Client: The target is antibiotic biosynthesis monooxygenase: MIARVWRGWTEPADADEYEAFVTETVFPDAKHEIADLESFEVLRRDAGGEVEFVTIARFASWDGVEAFAGEDHETAHVPDRAEELLARYEETVAHYEVRS

The starting antibody Fv, numbered sequentially along each chain, is: VH: QVQLVESGGGVVRPGRSLRLSCAASGFTFSEYAMNWVRQAPGKGLEWVAYIRYDGRKKYYRDSVKGRFTISRDDSKNTLYLQMNSLRTEDTAVYYCARPHIDPNTRSKIPYGMDVWGLGTTVTVSS VL: DIVMTQSPLSLSVTPGEPASISCRSSQSLVFLGRLIFLDWYLQKPGHSPQLLIYLGSKRLSGVPDRFSGSGSGTEYTLKISRVEAEDVGVYYCMQDIRYPLTFGQGTKLEIK

Consultant: All structures and outcomes here are model predictions, not experimental measurements.

Client: What does heavy-chain K108G do?

Consultant: It is predicted to be neutral. Lysine in this CDR-H3 position rests against target E17 and hydrogen-bonds to it through the backbone. Glycine makes no lasting contact, but a new backbone bond from heavy-chain S107 to target E24 may compensate.

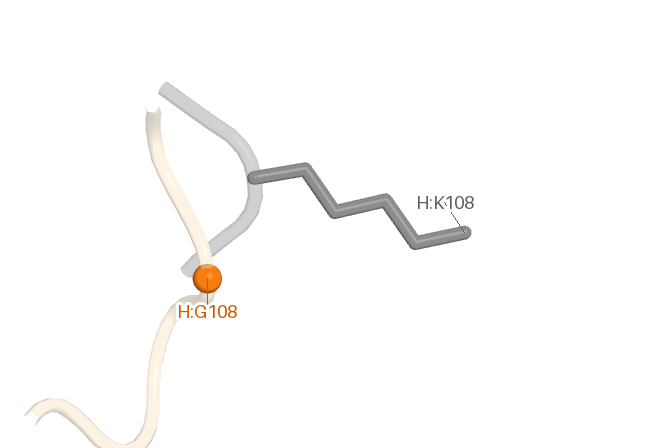
Heavy-chain K108G, with the old binder overlaid on the new pose: old side chains are gray, new ones orange and target residues blue, though none is near enough to appear here. Throughout, dashed lines are the polar contacts of just the one model drawn; only those that persist from model to model count as bonds in the text.

Client: And light-chain Y99I, in CDR-L3?

Consultant: Predicted affinity is about the same. Isoleucine gives up tyrosine's hydrogen bonds to target R81 and E84 but keeps the packing and backbone bond with D80, suggesting the hydroxyl is dispensable here.

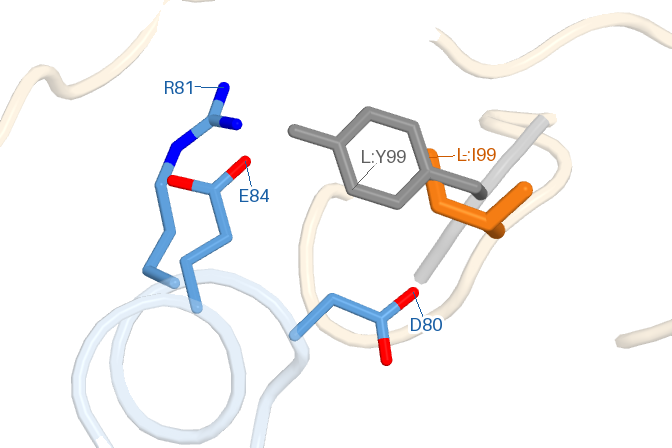
Light-chain Y99I beside target D80, R81 and E84.

Client: What about heavy-chain Y53N + light-chain R34Y?

Consultant: The pair performs comparably to the start in silico. Heavy-chain Y53 only grazes target E17, and asparagine makes no steady contact. In CDR-L1, tyrosine trades arginine's salt bridge with target E33 for broader helix packing and hydrogen bonds to the T25 and V26 backbone.

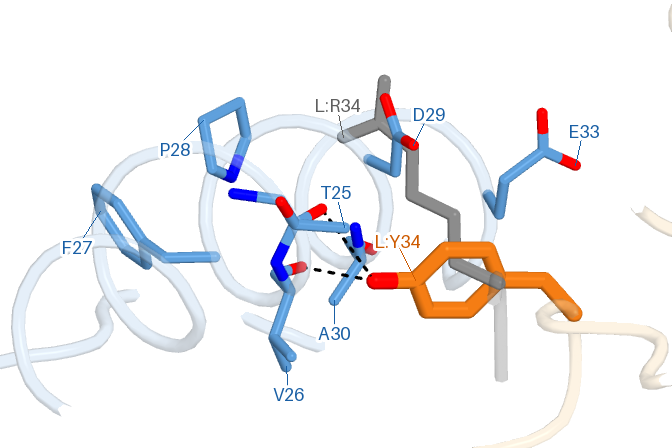
Light-chain R34Y with target T25 through A30 and E33.

Client: How does light-chain Y99W fare?

Consultant: It is expected to leave affinity about level. Like isoleucine, tryptophan holds target D80 while losing the bonds to R81 and E84, so the larger ring brings no apparent advantage.

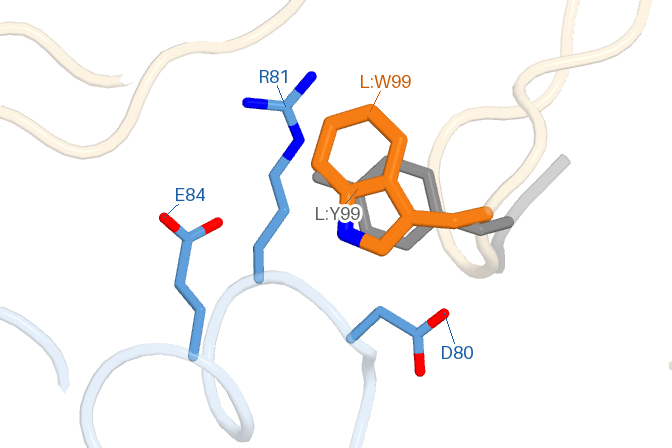
Light-chain Y99W beside target D80, R81 and E84.

Client: And light-chain R34Q?

Consultant: The prediction is neutral. Glutamine drops the salt bridge to target E33, instead touching A30 and bonding to its backbone. A positive charge seems unnecessary at this position.

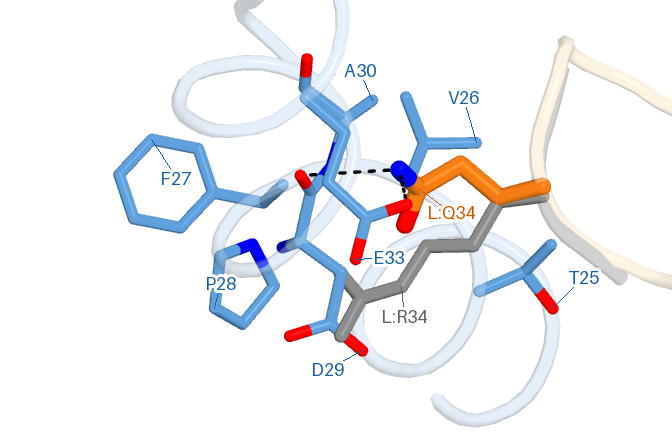
Light-chain R34Q with target T25 through A30 and E33.

Client: What happens with light-chain F31W?

Consultant: Predicted binding hardly changes. In CDR-L1, tryptophan retains phenylalanine's contacts with target F21 and P79, reaches V26 and A82, and bonds to the H77 backbone. The contacts don't explain why these additions bring no gain.

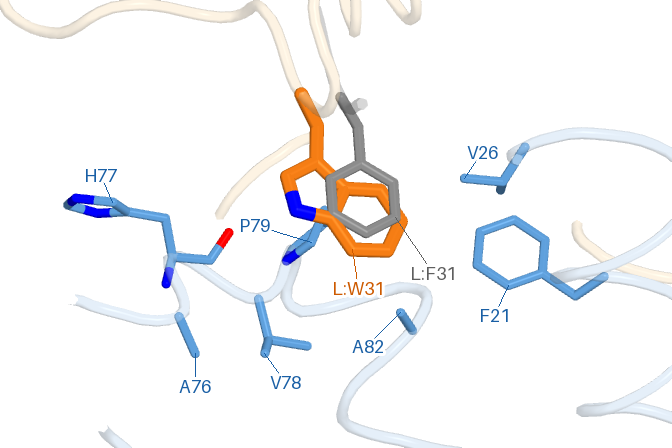
Light-chain F31W among target F21, V26, H77, P79 and A82.

Client: And heavy-chain R52Y?

Consultant: This variant underperforms the start in silico. The CDR-H2 arginine donates a hydrogen bond to the backbone of target E84. Losing it may be the cost, but the tyrosine cannot be placed reliably, so that explanation is tentative.

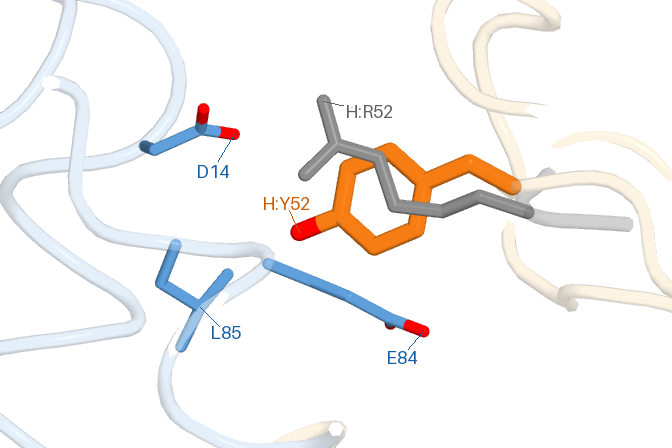
Heavy-chain R52Y with target D14, E84 and L85.

Client: What does light-chain I97N do?

Consultant: It is predicted to be neutral. Both residues lie against target P79 and form a backbone-to-backbone bond with D80. That bond needs no particular side chain, which may explain the tolerance in this part of CDR-L3.

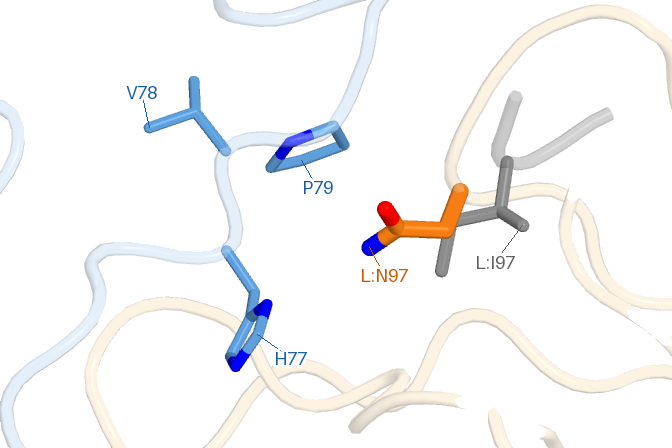
Light-chain I97N beside target H77, V78 and P79.

Client: How about heavy-chain I109M?

Consultant: Predicted affinity is similar, so the start remains the best design so far. This CDR-H3 residue stays against target F21 while exchanging L85 for R81, apparently an even trade.

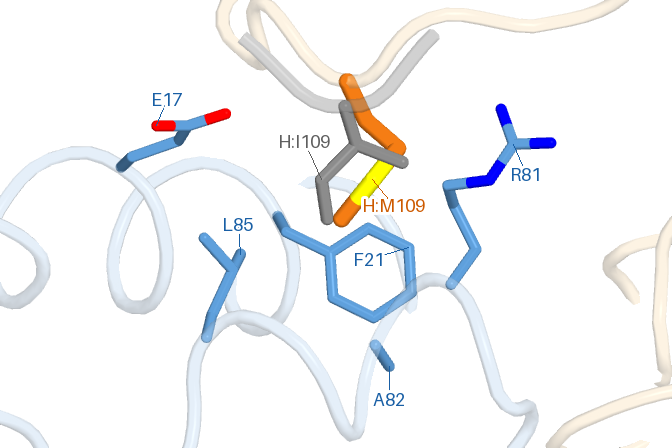
Heavy-chain I109M among target E17, F21, R81, A82 and L85.

Client: And light-chain I97Y?

Consultant: It outperforms the start in silico and becomes the best design so far. Tyrosine preserves the contacts with target P79 and D80, extends across H77 and V78, and bonds to the H77 backbone. Covering more of this loop than isoleucine or asparagine plausibly helps. Contacts also change elsewhere: heavy-chain Y59 gains a bond to target E84, while salt bridges to target E24 and E33 disappear.

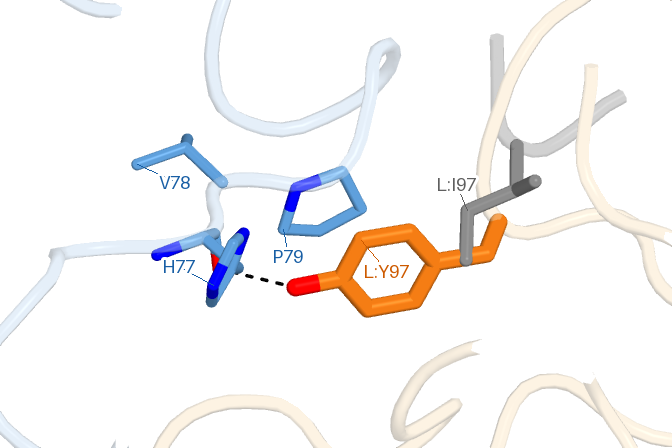
Light-chain I97Y beside target H77, V78 and P79.

Client: With that carried forward, what does light-chain F37P do?

Consultant: It is predicted to diminish binding. This CDR-L1 phenylalanine sits against target F21 and P79, whereas proline holds neither, and the pose shifts. Lost hydrophobic packing is a likely cause, though proline may also distort the backbone.

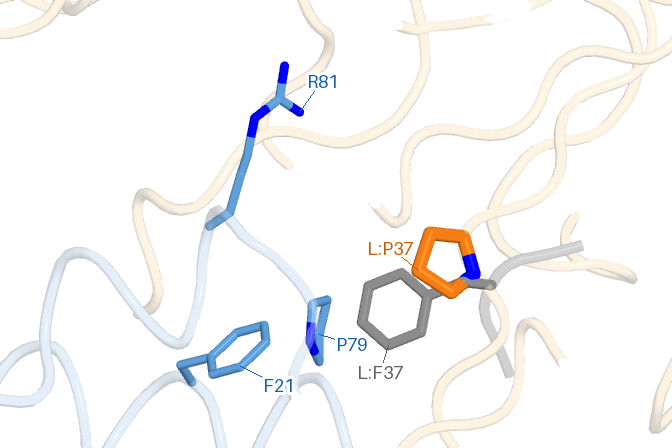
Light-chain F37P with target F21, P79 and R81.

Client: What about light-chain F31Y + R34A?

Consultant: Predicted affinity is far higher, and both mutations join light-chain I97Y in the best design so far. Beforehand, light-chain F31 touches target W6, F21, V78, P79 and A82, while light-chain R34 reaches target F40 and the E24 backbone. Afterwards the pose shifts, with tyrosine against target F21, V26 and P79, and alanine against D29 and A30. Heavy-chain R52 also swaps its salt bridge from target E84 to D14 and bonds to the E84 backbone. The small alanine may let the antibody settle better, but neither mutation can be credited alone.

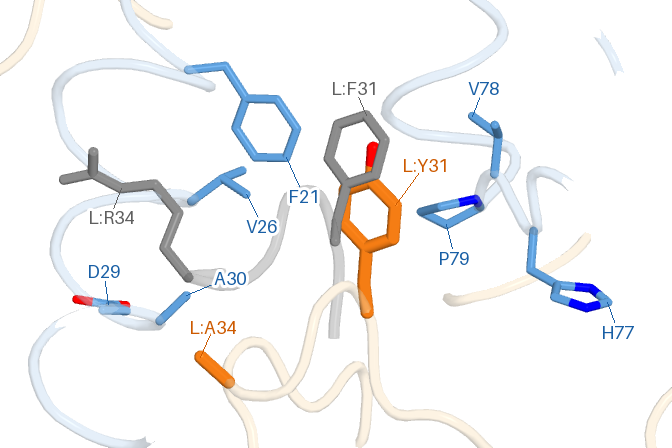
Light-chain F31Y + R34A with target F21, V26, D29, A30 and H77 through P79.

Client: And heavy-chain Y50Q + light-chain Y99Q?

Consultant: Together they are expected to reduce affinity sharply. Heavy-chain Y50, in CDR-H2, leans on target R81 and bonds to E84, while glutamine merely brushes E84. Light-chain Q99 keeps target D80 but loses the bonds to R81 and E84. Earlier replacements of light-chain Y99 are tolerated, so the damage may come from the heavy-chain mutation or from removing both rings at once.

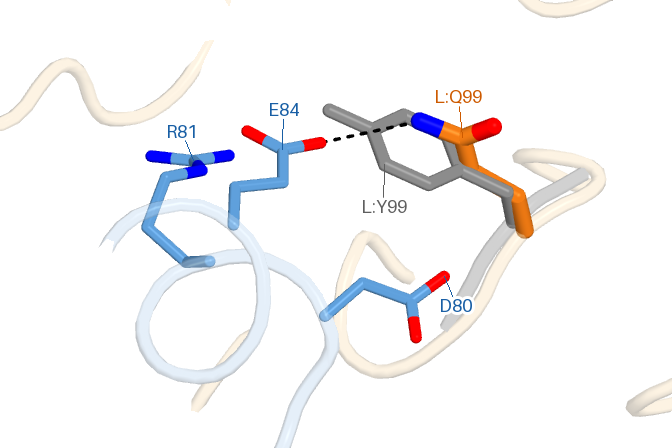
Light-chain Y99Q beside target D80, R81 and E84.

Client: How does heavy-chain R52G + light-chain Y97F fare?

Consultant: It is predicted to be strongly deleterious. Glycine forfeits the salt bridge to target D14 and the bond to the E84 backbone. Phenylalanine retains target P79 and D80 and adds V78. The missing arginine is therefore the likelier cause, consistent with heavy-chain R52Y, although this pair doesn't isolate it.

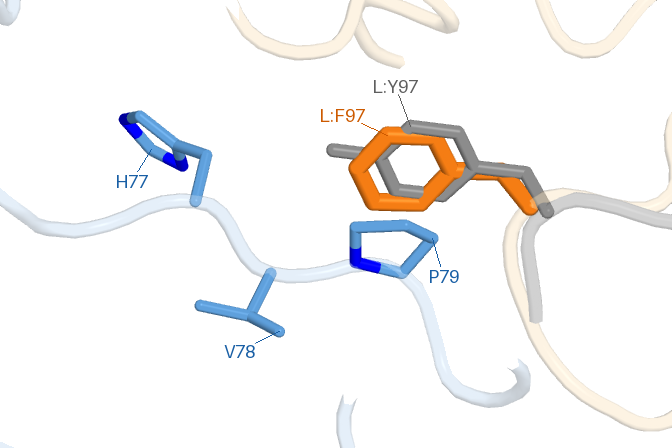
Light-chain Y97F beside target H77, V78 and P79.

Client: What about heavy-chain Y59F + light-chain F37Q?

Consultant: Predicted affinity is lower than for the best design so far. In CDR-H2, phenylalanine rests against target E84, which tyrosine only skims. Glutamine, however, loses the light-chain ring's packing with target P79 and R81, and heavy-chain Y50 loses its bond to target E84. Alongside the proline variant, this suggests light-chain F37 matters, though either mutation could contribute.

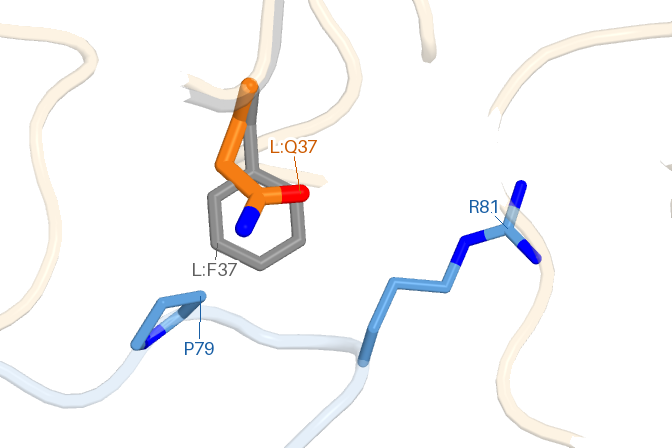
Light-chain F37Q with target P79 and R81.

Client: And heavy-chain I109M on the best design so far?

Consultant: Here it is predicted to boost binding, and it is kept. Methionine preserves the backbone bond to target E17 and the packing with F21, again exchanging L85 for R81. Heavy-chain S107 gains target A20 and light-chain Y31 gains target A82, while some other contacts lapse. The flexible side chain may suit the shifted pose, but its own contacts don't explain why the same mutation is neutral in the starting design.

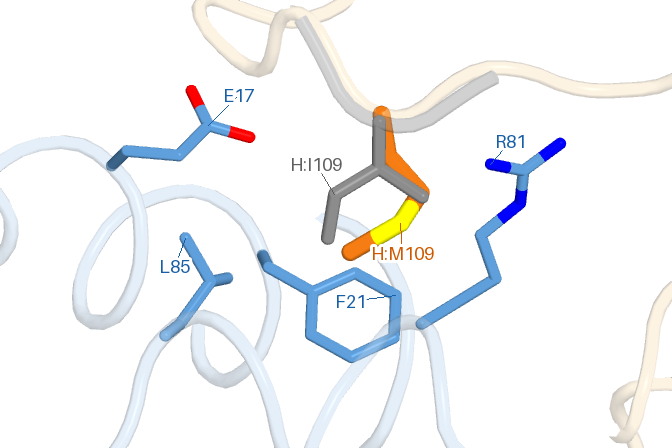
Heavy-chain I109M among target E17, F21, R81 and L85.

Client: Which design is best overall?

Consultant: The one with heavy-chain I109M + light-chain F31Y + R34A + I97Y, which far outperforms the start in silico and has a confidently modelled interface: VH: QVQLVESGGGVVRPGRSLRLSCAASGFTFSEYAMNWVRQAPGKGLEWVAYIRYDGRKKYYRDSVKGRFTISRDDSKNTLYLQMNSLRTEDTAVYYCARPHIDPNTRSKMPYGMDVWGLGTTVTVSS VL: DIVMTQSPLSLSVTPGEPASISCRSSQSLVYLGALIFLDWYLQKPGHSPQLLIYLGSKRLSGVPDRFSGSGSGTEYTLKISRVEAEDVGVYYCMQDYRYPLTFGQGTKLEIK

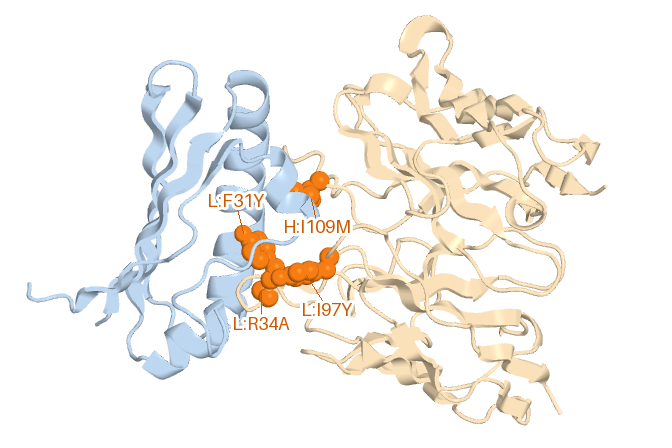
The final complex, with the target pale blue, the binder pale orange and side chains that differ from the start as orange spheres.

Client: What does this target want from a binder?

Consultant: The predictions favor aromatic and hydrophobic packing around target F21, P79 and R81, supplied by light-chain Y31, F37 and Y97 and heavy-chain M109. They also favor a small alanine at light-chain 34, at least when paired with light-chain Y31.

Around that patch, the preferred design places heavy-chain R52 at target D14 and the E84 backbone, and heavy-chain Y50 and light-chain Y99 around target R81. Light-chain D96 and R98 form salt bridges with target R81 and D80 respectively, though no variant tests them.

The predictions argue against replacing heavy-chain R52, removing the light-chain F37 ring, or turning heavy-chain Y50 and light-chain Y99 into glutamines together. Extra bulk alone, such as tryptophan at light-chain 31 or 99, brings no predicted benefit.